Mutating an antibody against thioredoxin

The antibody covered a patch of the redox protein thioredoxin made up of a cysteine-bearing loop, the charged start of the adjoining helix, and neighboring loops that offered methionine, arginine and valine side chains. None of the binders was made or assayed, and all structures and binding effects were predictions.

Target sequence: MEIKILGVGCPKCERVEENVKKVIDDIGIHAEVEKVTDIVDMMKYGVMMTPALVVNNETKCQGRVPSIEEIKGWFQI

Starting antibody Fv: VH: QVQLVQSGAEVKKPGASVKVSCKASGYTFTAHNINWVRQAPGQGLEWMGWIYPWDDATDYAQKVQGRVTMTADTSTSTAYMDLRSLRSDDTAVYYCARLNGDDILYGLDVWGQGTTVTVSS VL: DIVMTQTPLSLSVTPGQPASISCKSSQSLTSKKGYTGLYWYLQKPGQPPQLLIYEGSNRASGVPDRFSGSGSGTDFTLKISRVEAEDVGIYYCMQDAYIHDTFGQGTKVEIK

The predicted pose of the binder on its target:
């Protein structure tokens, strides 16, 4: 499972990272987490607002911090 | 000129619903979140939630979760806030406000004029 | 939710004198990269709020340089170097660093 957290390092970007790590620990999966901070690289995912969360090359949310429940849903399958 | 224009004042009874509109002009509507903030008489500002017109994503404050629906109509550049099961403590001025679309770090830079909603029996 | 605490809740200022408003958050609003999710708004009598300061210390477009924001982590300050009659209103800090936004309770600034 490939997980990408898009953002320049803003406070909400850190909240996304925290929630992602908590879900990984809670459901016990192995995932490769990458932080993408380069604007050009972020544009490859069609992201208009950060923070954004990309799971297996599919953008799941942008411009907000997703809840633990939302992230759990995206990580299962 | 960037502008947000809201619908007119509403008087409602407890248990009813209200839908406030927020018409945007002077910018690319889909590039900015629209936030809703309310202010009860003599009280401070309370964030209610936002909608992103690009993909209709929303996030709601816990206090109103389950009673509020925020929507956007990109064909008319209009955001809506629908608050259901109204109570007397929902009496407030309701504002829409634009999040600066260049980066969320710029805050709520443009505000609507406010819509007074009065809930009384 | 993150609690934002403003002090004082009311401030009476002689025209031309400085004013200072404190905003404290229950958790840090500053990222490791130094970005700060702290904003200041002014609501003048009978008007909607207007953005004054973004990211802790940056003035919004059109905001006079007598307004300055400072602070990091959990402690933030808005200063008005010389209060003018047009500065009367209620000042709010707001955090946008967590899943839900929260406002401070407001500081009313009056001319005496």
């Amino acid at each position: 499972m490939e997980i990408k957290i898009l953002g320049v390092g803003c406070p909400k970007c850190e909240r996304v990272e925290e929630n992602v790590k908590k879900v990984i620990d809670d459901i016990g999966i192995h995932a490769e987490v990458e932080k993408v901070t380069d604007i050009v690289d972020m544009m490859k995912y069609g992201v208009m607002m950060t923070p954004a969360l990309v799971v297996n090359n599919e953008t799941k949310c942008q411009g907000r911090v997703p809840s633990i429940e939302e992230i759990k849903g995206w990580f299962q399958i | 000129q960037v502008q947000l224009v809201q619908s007119g004042a509403e008087v409602k009874k407890p248990g009813a619903s209200v839908k406030v509109s927020c018409k945007a002009s002077g910018y690319t509507f889909t590039a900015h979140n629209i936030n809703w903030v309310r202010q009860a008489p003599g009280q401070g500002l309370e964030w209610m939630g936002w909608i992103y017109p690009w993909d209709d994503a929303t996030d709601y404050a816990q206090k109103v979760q389950g009673r509020v629906t925020m929507t956007a109509d990109t064909s008319t550049s209009t955001a809506y806030m629908d608050l259901r099961s109204l109570r007397s403590d929902d009496t407030a001025v309701y504002y829409c406000a634009r999040l600066n679309g260049d980066d969320i770090l710029y805050g709520l830079d443009v505000w609507g004029q406010g819509t007074t909603v009065t809930v009384s029996s | 939710d993150i609690v934002m605490t403003q002090t004082p809740l009311s401030l009476s200022v002689t025209p031309g004198q400085p004013a200072s408003i404190s905003c404290k958050s229950s958790q840090s609003l500053t990222s490791k990269k130094g970005y700060t999710g702290l904003y200041w708004y002014l609501q003048k009598p009978g008007q909607p709020p207007q953005l004054l300061i973004y990211e802790g210390s940056n003035r919004a477009s059109g905001v006079p340089d007598r307004f300055s924001g400072s602070g990091s982590g959990t402690d933030f300050t808005l200063k008005i170097s010389r209060v003018e009659a047009e500065d009367v209103g209620i000042y709010y800090c707001m955090q946008d660093a967590y899943i839900h936004d929260t406002f401070g309770q407001g500081t009313k600034v009056e001319i005496k």

HC and LC mark the antibody's heavy and light chains, numbered sequentially rather than by an antibody scheme; residues without a chain label belong to the target. Each mutant was built on the best design so far, called the template.

The first mutant combined HC A to L at position 57, HC L to K at position 99 and LC S to D at position 31. The alanine had grazed R64 and the leucine M49, while the serine had hydrogen-bonded to the G9 backbone and rested against C10, P11 and E14. The resulting binder was predicted to grip far less firmly than the template. No reliable pose emerged, though an aspartate near E14 might have been repelled.

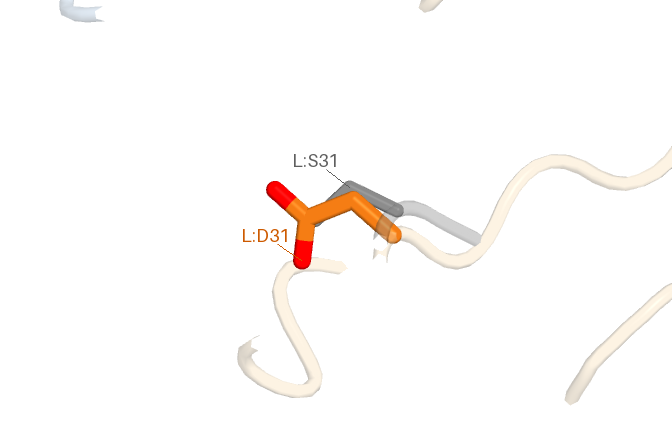
LC S to D at position 31, with the template overlaid on the new pose, shows the old side chain in gray and the new in orange, with no target residue (blue in close-ups) near enough to draw. These views use one predicted model apiece and draw its polar contacts as dashes; only those that persist from model to model count as bonds in the text.

Next came HC D to R at position 56, which had lacked steady contact, and LC D to Y at position 101, which had brushed K12. Owing to this pair, the modelled complex weakened greatly. Without a dependable pose, the cause stayed unclear.

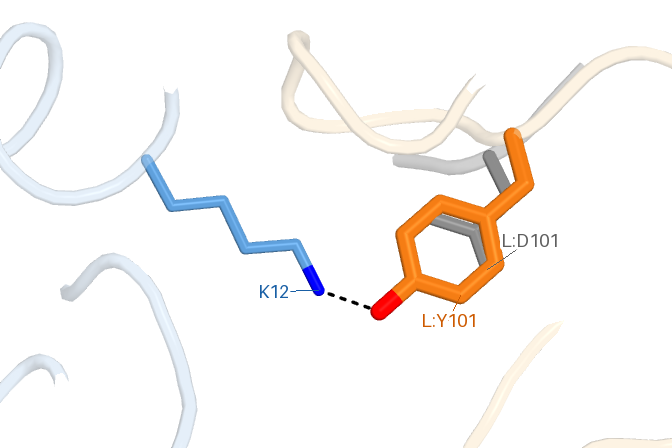
LC D to Y at position 101 is shown beside K12.

LC D to Y at position 101 was then joined by LC G to A at position 37 and LC I to N at position 99. The glycine had skimmed P11, and the isoleucine had leaned on V65. In predicted binding this was an improvement, and it became the template. LC A37 packed against P11, LC N99 added a hydrogen bond to the V65 backbone, and LC Y101 lay against K12 and hydrogen-bonded to it. Elsewhere, HC A31 met M48 and HC Y106 bonded to T50. A small methyl group suits a proline ring and an amide suits exposed backbone, so several changes may have helped.

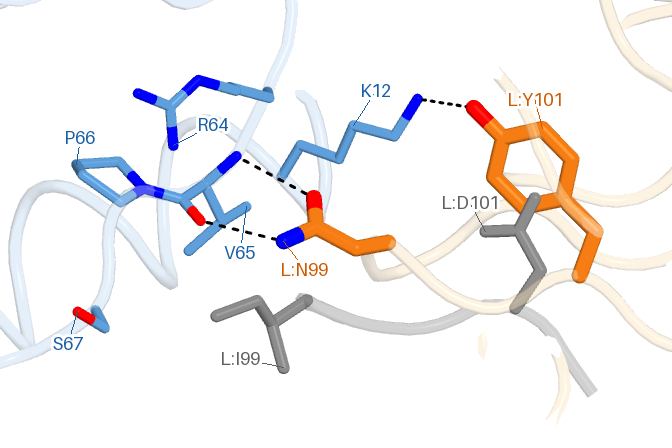
LC I to N at position 99 and D to Y at position 101 appear with K12, R64 and V65.

The next mutant carried HC D to N at position 103, LC T to S at position 36 and LC A to V at position 97. Only the alanine had touched the target, lightly, at P11 and K12. This variant showed a gain in computed affinity and was carried forward. LC V97 packed against P11, HC N103 grazed V8 and T50, and LC S36 made no steady contact. Fuller cover of the proline or removal of a charge near V8 could explain the gain.

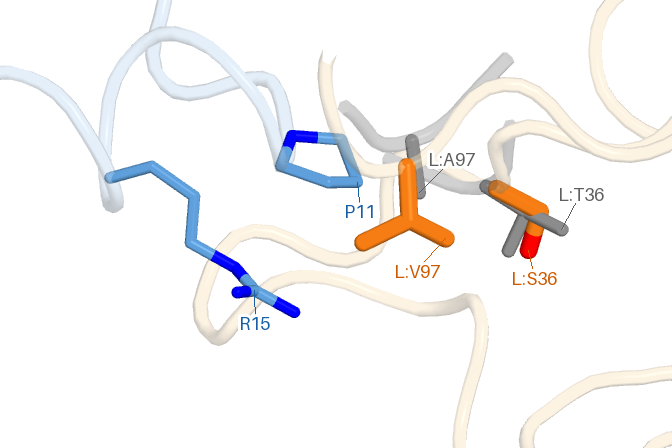
LC A to V at position 97 and T to S at position 36 appear with P11 and R15.

HC Y to K at position 52 was tried with HC Y to F at position 106 and LC K to I at position 32. The old residues had, respectively, covered M49 and Q62, bonded to the T50 backbone, and held E14 through packing and a backbone hydrogen bond. Of the two designs, the better predicted binder was by far the template. The mutant could not be placed reliably; losing the ring at HC 52 or the hydroxyl at HC 106 may have mattered.

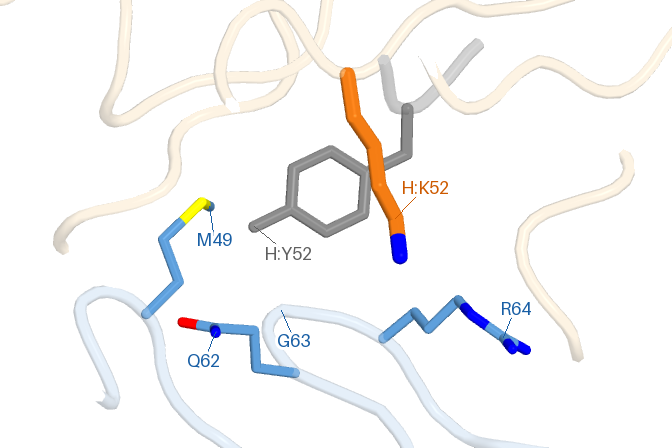
HC Y to K at position 52 is shown with M49, Q62, G63 and R64.

Another mutant had HC Y to R at position 52, HC N to D at position 103 and LC S to T at position 31. The tyrosine had covered M49 and Q62, the asparagine had grazed V8 and T50, and the serine had bonded to G9. These mutations yielded a binder expected to hold the target much less firmly. Its pose was uncertain, though threonine's extra methyl might have crowded the serine's niche.

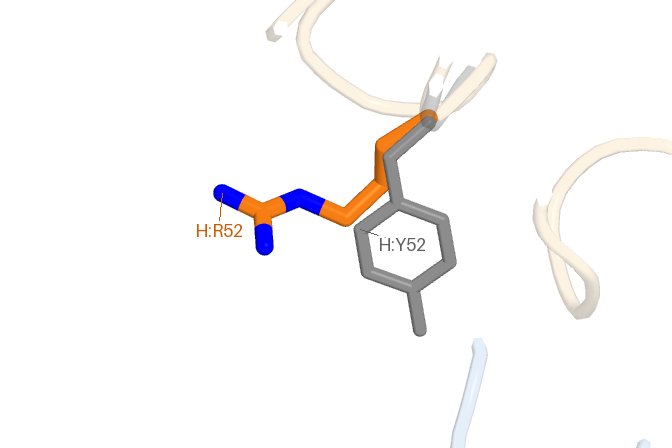
HC Y to R at position 52 is shown in overlay, with no target residue close enough to draw.

Three reversions followed: HC N to D at position 103, LC V to A at position 97 and LC N to I at position 99. The outgoing residues had met V8 and T50, P11, and V65, respectively. With these changes, the predicted complex became far weaker. HC D103 lacked steady contact, LC A97 traded P11 packing for a backbone bond to R15, and LC I99 touched V65 without a hydrogen bond. This suggested that at least one of the reversed mutations had been valuable.

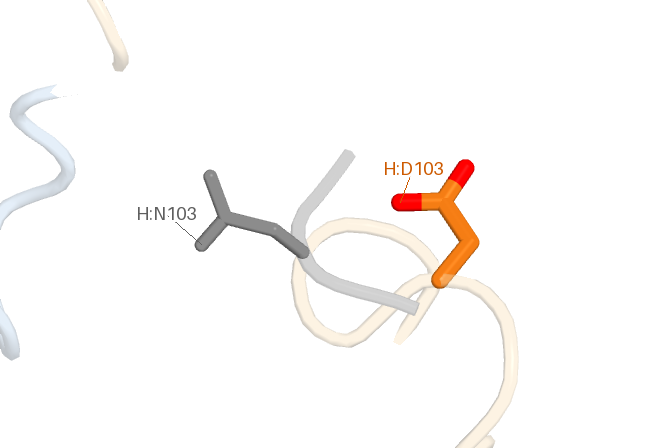
HC N to D at position 103 is shown in overlay, with no target residue in drawing range.

HC N to Y at position 100 was paired with LC A to D at position 60. Neither old residue had steadily touched the target. In modelled binding, the pair was a step forward and entered the template. The new residues made no steady contact either, but HC D102 now packed against I39 and hydrogen-bonded to T50 through its backbone. The HC loop may have settled differently, though direct contacts did not explain the gain.

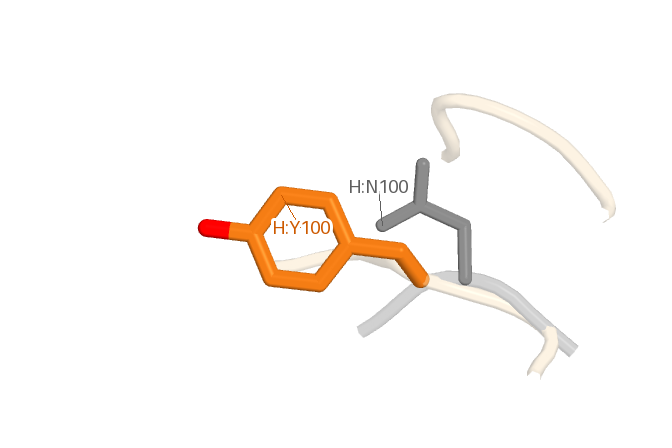
HC N to Y at position 100 is shown with no target residue close enough to draw.

Then came LC Y to G at position 35 and LC N to D at position 99. The tyrosine had spread across V8, G9 and C10, and the asparagine had bonded to the V65 backbone. This variant showed a large loss of predicted affinity. LC D99 kept that bond and added a salt bridge to K12, but LC G35 only brushed P11, and two LC backbone bonds to K12 vanished. The new charge pair apparently could not make up for the missing ring and bonds.

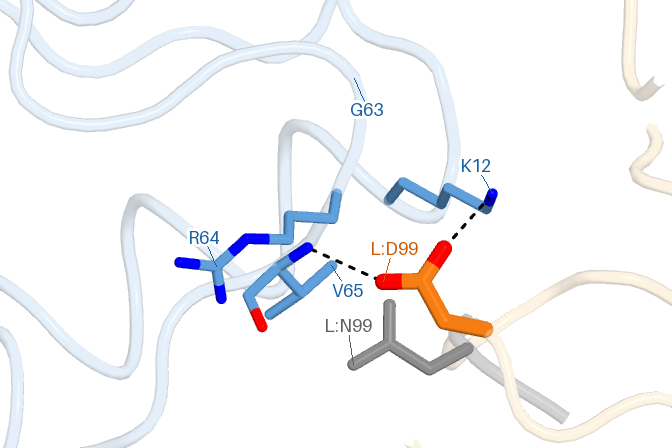
LC N to D at position 99 is shown with K12, G63, R64 and V65.

The next mutant combined HC N to S at position 103, HC I to L at position 104 and LC N to P at position 99. In this template, HC N103 lay against V8, I39 and M42, HC I104 skimmed V8 and T50, and LC N99 held V65. Between template and mutant, the prediction strongly favored the template. HC S103 bonded to T50 but lacked the packing, and the other two made no steady contact. Serine was probably too short, and proline cannot donate a hydrogen bond.

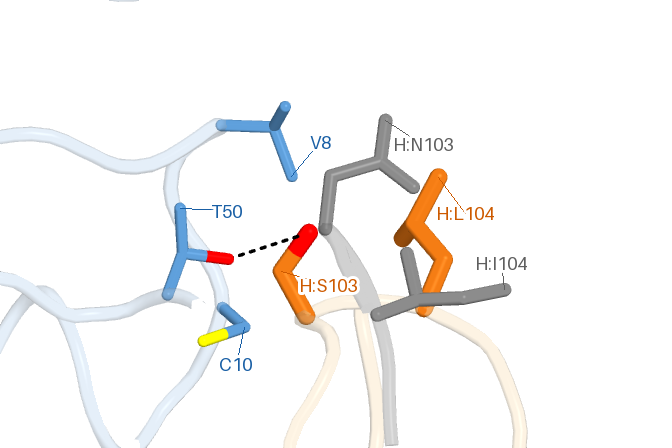
HC N to S at position 103 and I to L at position 104 appear in overlay with V8, C10 and T50.

LC V to F at position 97 came with LC Y to R at position 101. Both old residues had engaged K12, the valine backbone to backbone and the tyrosine by packing. The pair gave a binder predicted to grip less firmly. LC F97 reached P11 and R15 but lost the backbone bond, while LC R101 put a positive charge beside K12, probably repelling it.

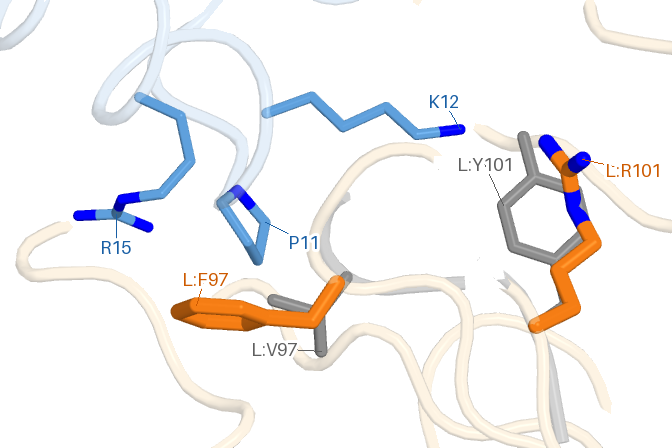
LC V to F at position 97 and Y to R at position 101 appear with P11, K12 and R15.

HC W to E at position 50 was combined with HC I to Q at position 104 and LC Y to W at position 98. The tryptophan had lain against R64, and the isoleucine had grazed V8 and T50. The tyrosine had covered P11 and R15, bonding to R15 and, through its backbone, to K12. After these mutations, the modelled complex held about as well as before, and the template was kept. Neither new HC residue made steady contact, while LC W98 packed against R15 and V65. HC Y52 now met R64, which perhaps compensated.

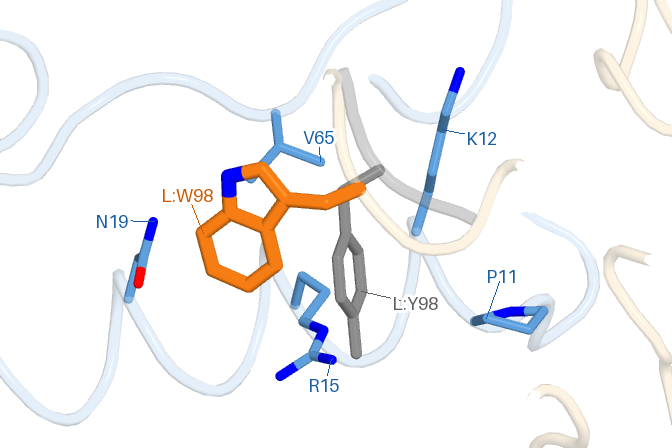
LC Y to W at position 98 is shown with P11, K12, R15, N19 and V65.

Next were HC D to E at position 55, HC L to Y at position 105 and LC N to Q at position 99. The aspartate had formed a salt bridge with R64, the leucine had touched K12 and M49, and the asparagine had bonded to V65. For predicted binding, this was a long step backward. No trustworthy pose was found, but every side chain had grown, so crowding was plausible.

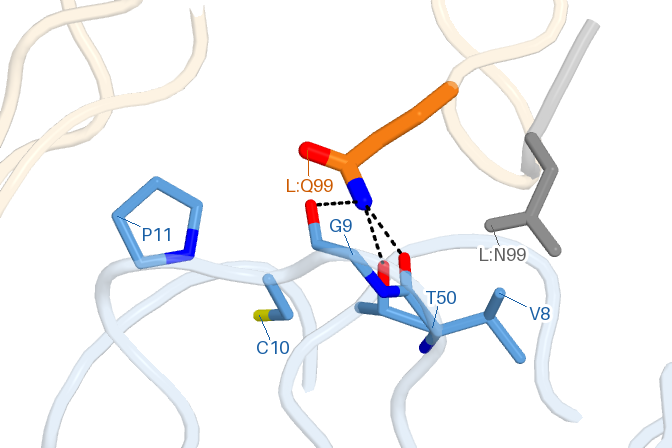
LC N to Q at position 99 appears in overlay with V8, G9, C10, P11 and T50.

Another mutant carried HC D to Y at position 55, HC G to Q at position 101 and LC Y to W at position 101. The old residues had, in turn, paired with R64, brushed M48 and M49, and packed against K12. Its computed affinity fell sharply, and the pose changed. HC Y55 lay on M49 and Q62, HC Q101 bonded to the M43 and G46 backbones, and LC W101 lacked steady contact. Added bulk and the lost salt bridge may have displaced the antibody.

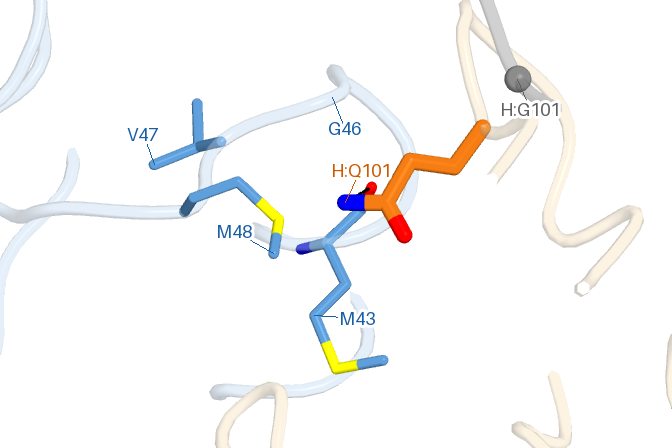
HC G to Q at position 101 appears in overlay with M43, G46, V47 and M48.

HC Y to D at position 52 was tried with HC I to V at position 104 and LC N to I at position 99. The tyrosine had rested on Q62 and G63, the isoleucine had skimmed V8 and T50, and the asparagine had held V65. Of the two designs, the template was expected to bind far better. The pose was unresolved, though removing both a ring and a hydrogen-bonding amide was a plausible cause.

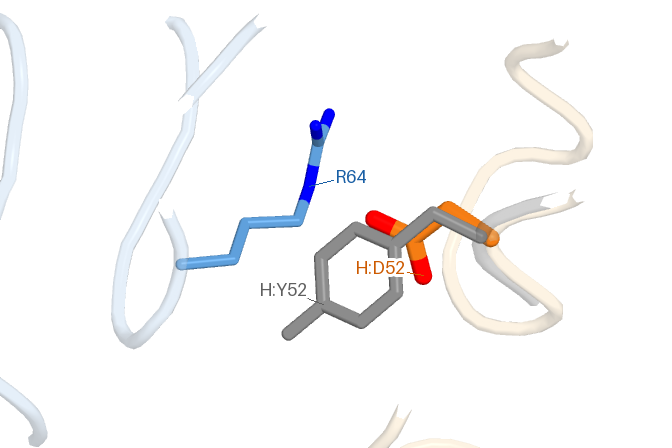
HC Y to D at position 52 appears in overlay with R64.

HC L to F at position 99 accompanied LC L to W at position 29 and LC Y to W at position 98. The HC leucine had pressed on M49, the LC leucine had grazed P11, and the tyrosine had engaged P11, K12 and R15. This produced a binder with a much looser predicted grip. In an altered pose, HC F99 lost steady contact, LC W29 met R15 and E18, and LC W98 met N19, K22 and I68. The larger rings probably did not fit the original arrangement together.

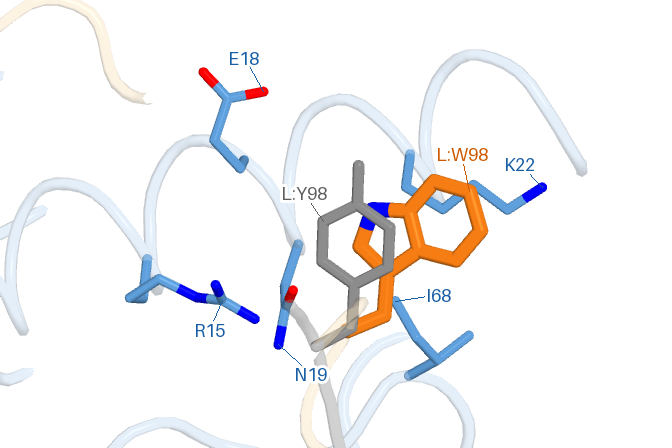
LC Y to W at position 98 appears in overlay with R15, E18, N19, K22 and I68.

LC Y to W at position 98 also appeared with HC A to P at position 31 and LC S to G at position 31. The tyrosine had held P11, K12 and R15, the alanine had touched M48, and the serine had bonded to G9. Owing to these mutations, the modelled complex weakened markedly. HC P31 still touched M48 and LC W98 met R15 and V65, but LC G31 lost the G9 bond, and several K12 contacts disappeared. Since the tryptophan had once been tolerated, losing the serine seemed the likelier cause.

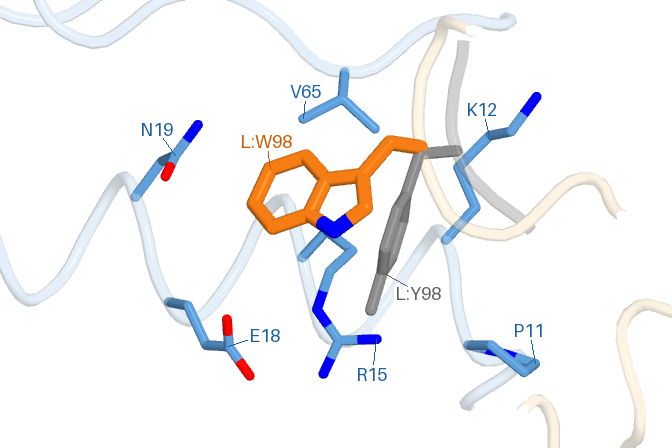
LC Y to W at position 98 is shown with P11, K12, R15 and V65.

LC T to W at position 30 was combined with LC S to F at position 31 and LC Y to D at position 98. All three old residues had touched P11, the threonine only lightly; the serine had also bonded to G9 and the tyrosine to R15. In predicted binding, this was a major setback. No reliable pose emerged, but large rings probably fitted poorly around the serine's niche.

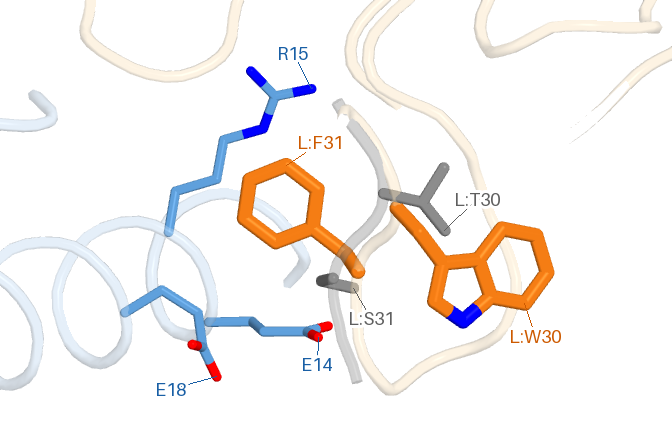
LC S to F at position 31 and T to W at position 30 appear in overlay with E14, R15 and E18.

The best design was the eighth mutant, predicted to bind far better than the start and modelled with a confident interface. It had acquired HC Y100 and HC N103, together with LC S36, LC A37, LC D60, LC V97, LC N99 and LC Y101.

Final antibody Fv: VH: QVQLVQSGAEVKKPGASVKVSCKASGYTFTAHNINWVRQAPGQGLEWMGWIYPWDDATDYAQKVQGRVTMTADTSTSTAYMDLRSLRSDDTAVYYCARLYGDNILYGLDVWGQGTTVTVSS VL: DIVMTQTPLSLSVTPGQPASISCKSSQSLTSKKGYSALYWYLQKPGQPPQLLIYEGSNRDSGVPDRFSGSGSGTDFTLKISRVEAEDVGIYYCMQDVYNHYTFGQGTKVEIK

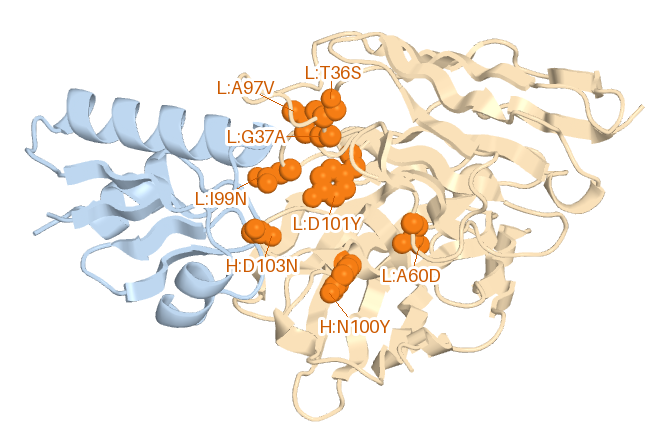
The final complex shows the target in pale blue and the binder in pale orange, with side chains that differ from the start as orange spheres.

The predictions favored a close fit around the target's V8 to R15 stretch: a small hydrogen-bonding serine at LC 31, aromatic rings at LC 35 and LC 98, and modest nonpolar side chains at LC 37 and LC 97. K12 was best served by aspartate at LC 96 and tyrosine at LC 101, and the V65 backbone by asparagine at LC 99. On the other chain, they favored tyrosine at HC 52 against Q62 and G63, aspartate at HC 55 for R64, leucines at HC 99 and HC 105 against M49, and asparagine at HC 103, in a loop whose backbone bonded to T50.

Because mutations always came in groups, these preferences remained inferences. Taken together, the predictions argued against placing positive charge beside K12, stripping the rings from LC 35 or HC 52, replacing LC S31, or enlarging several interface residues at once.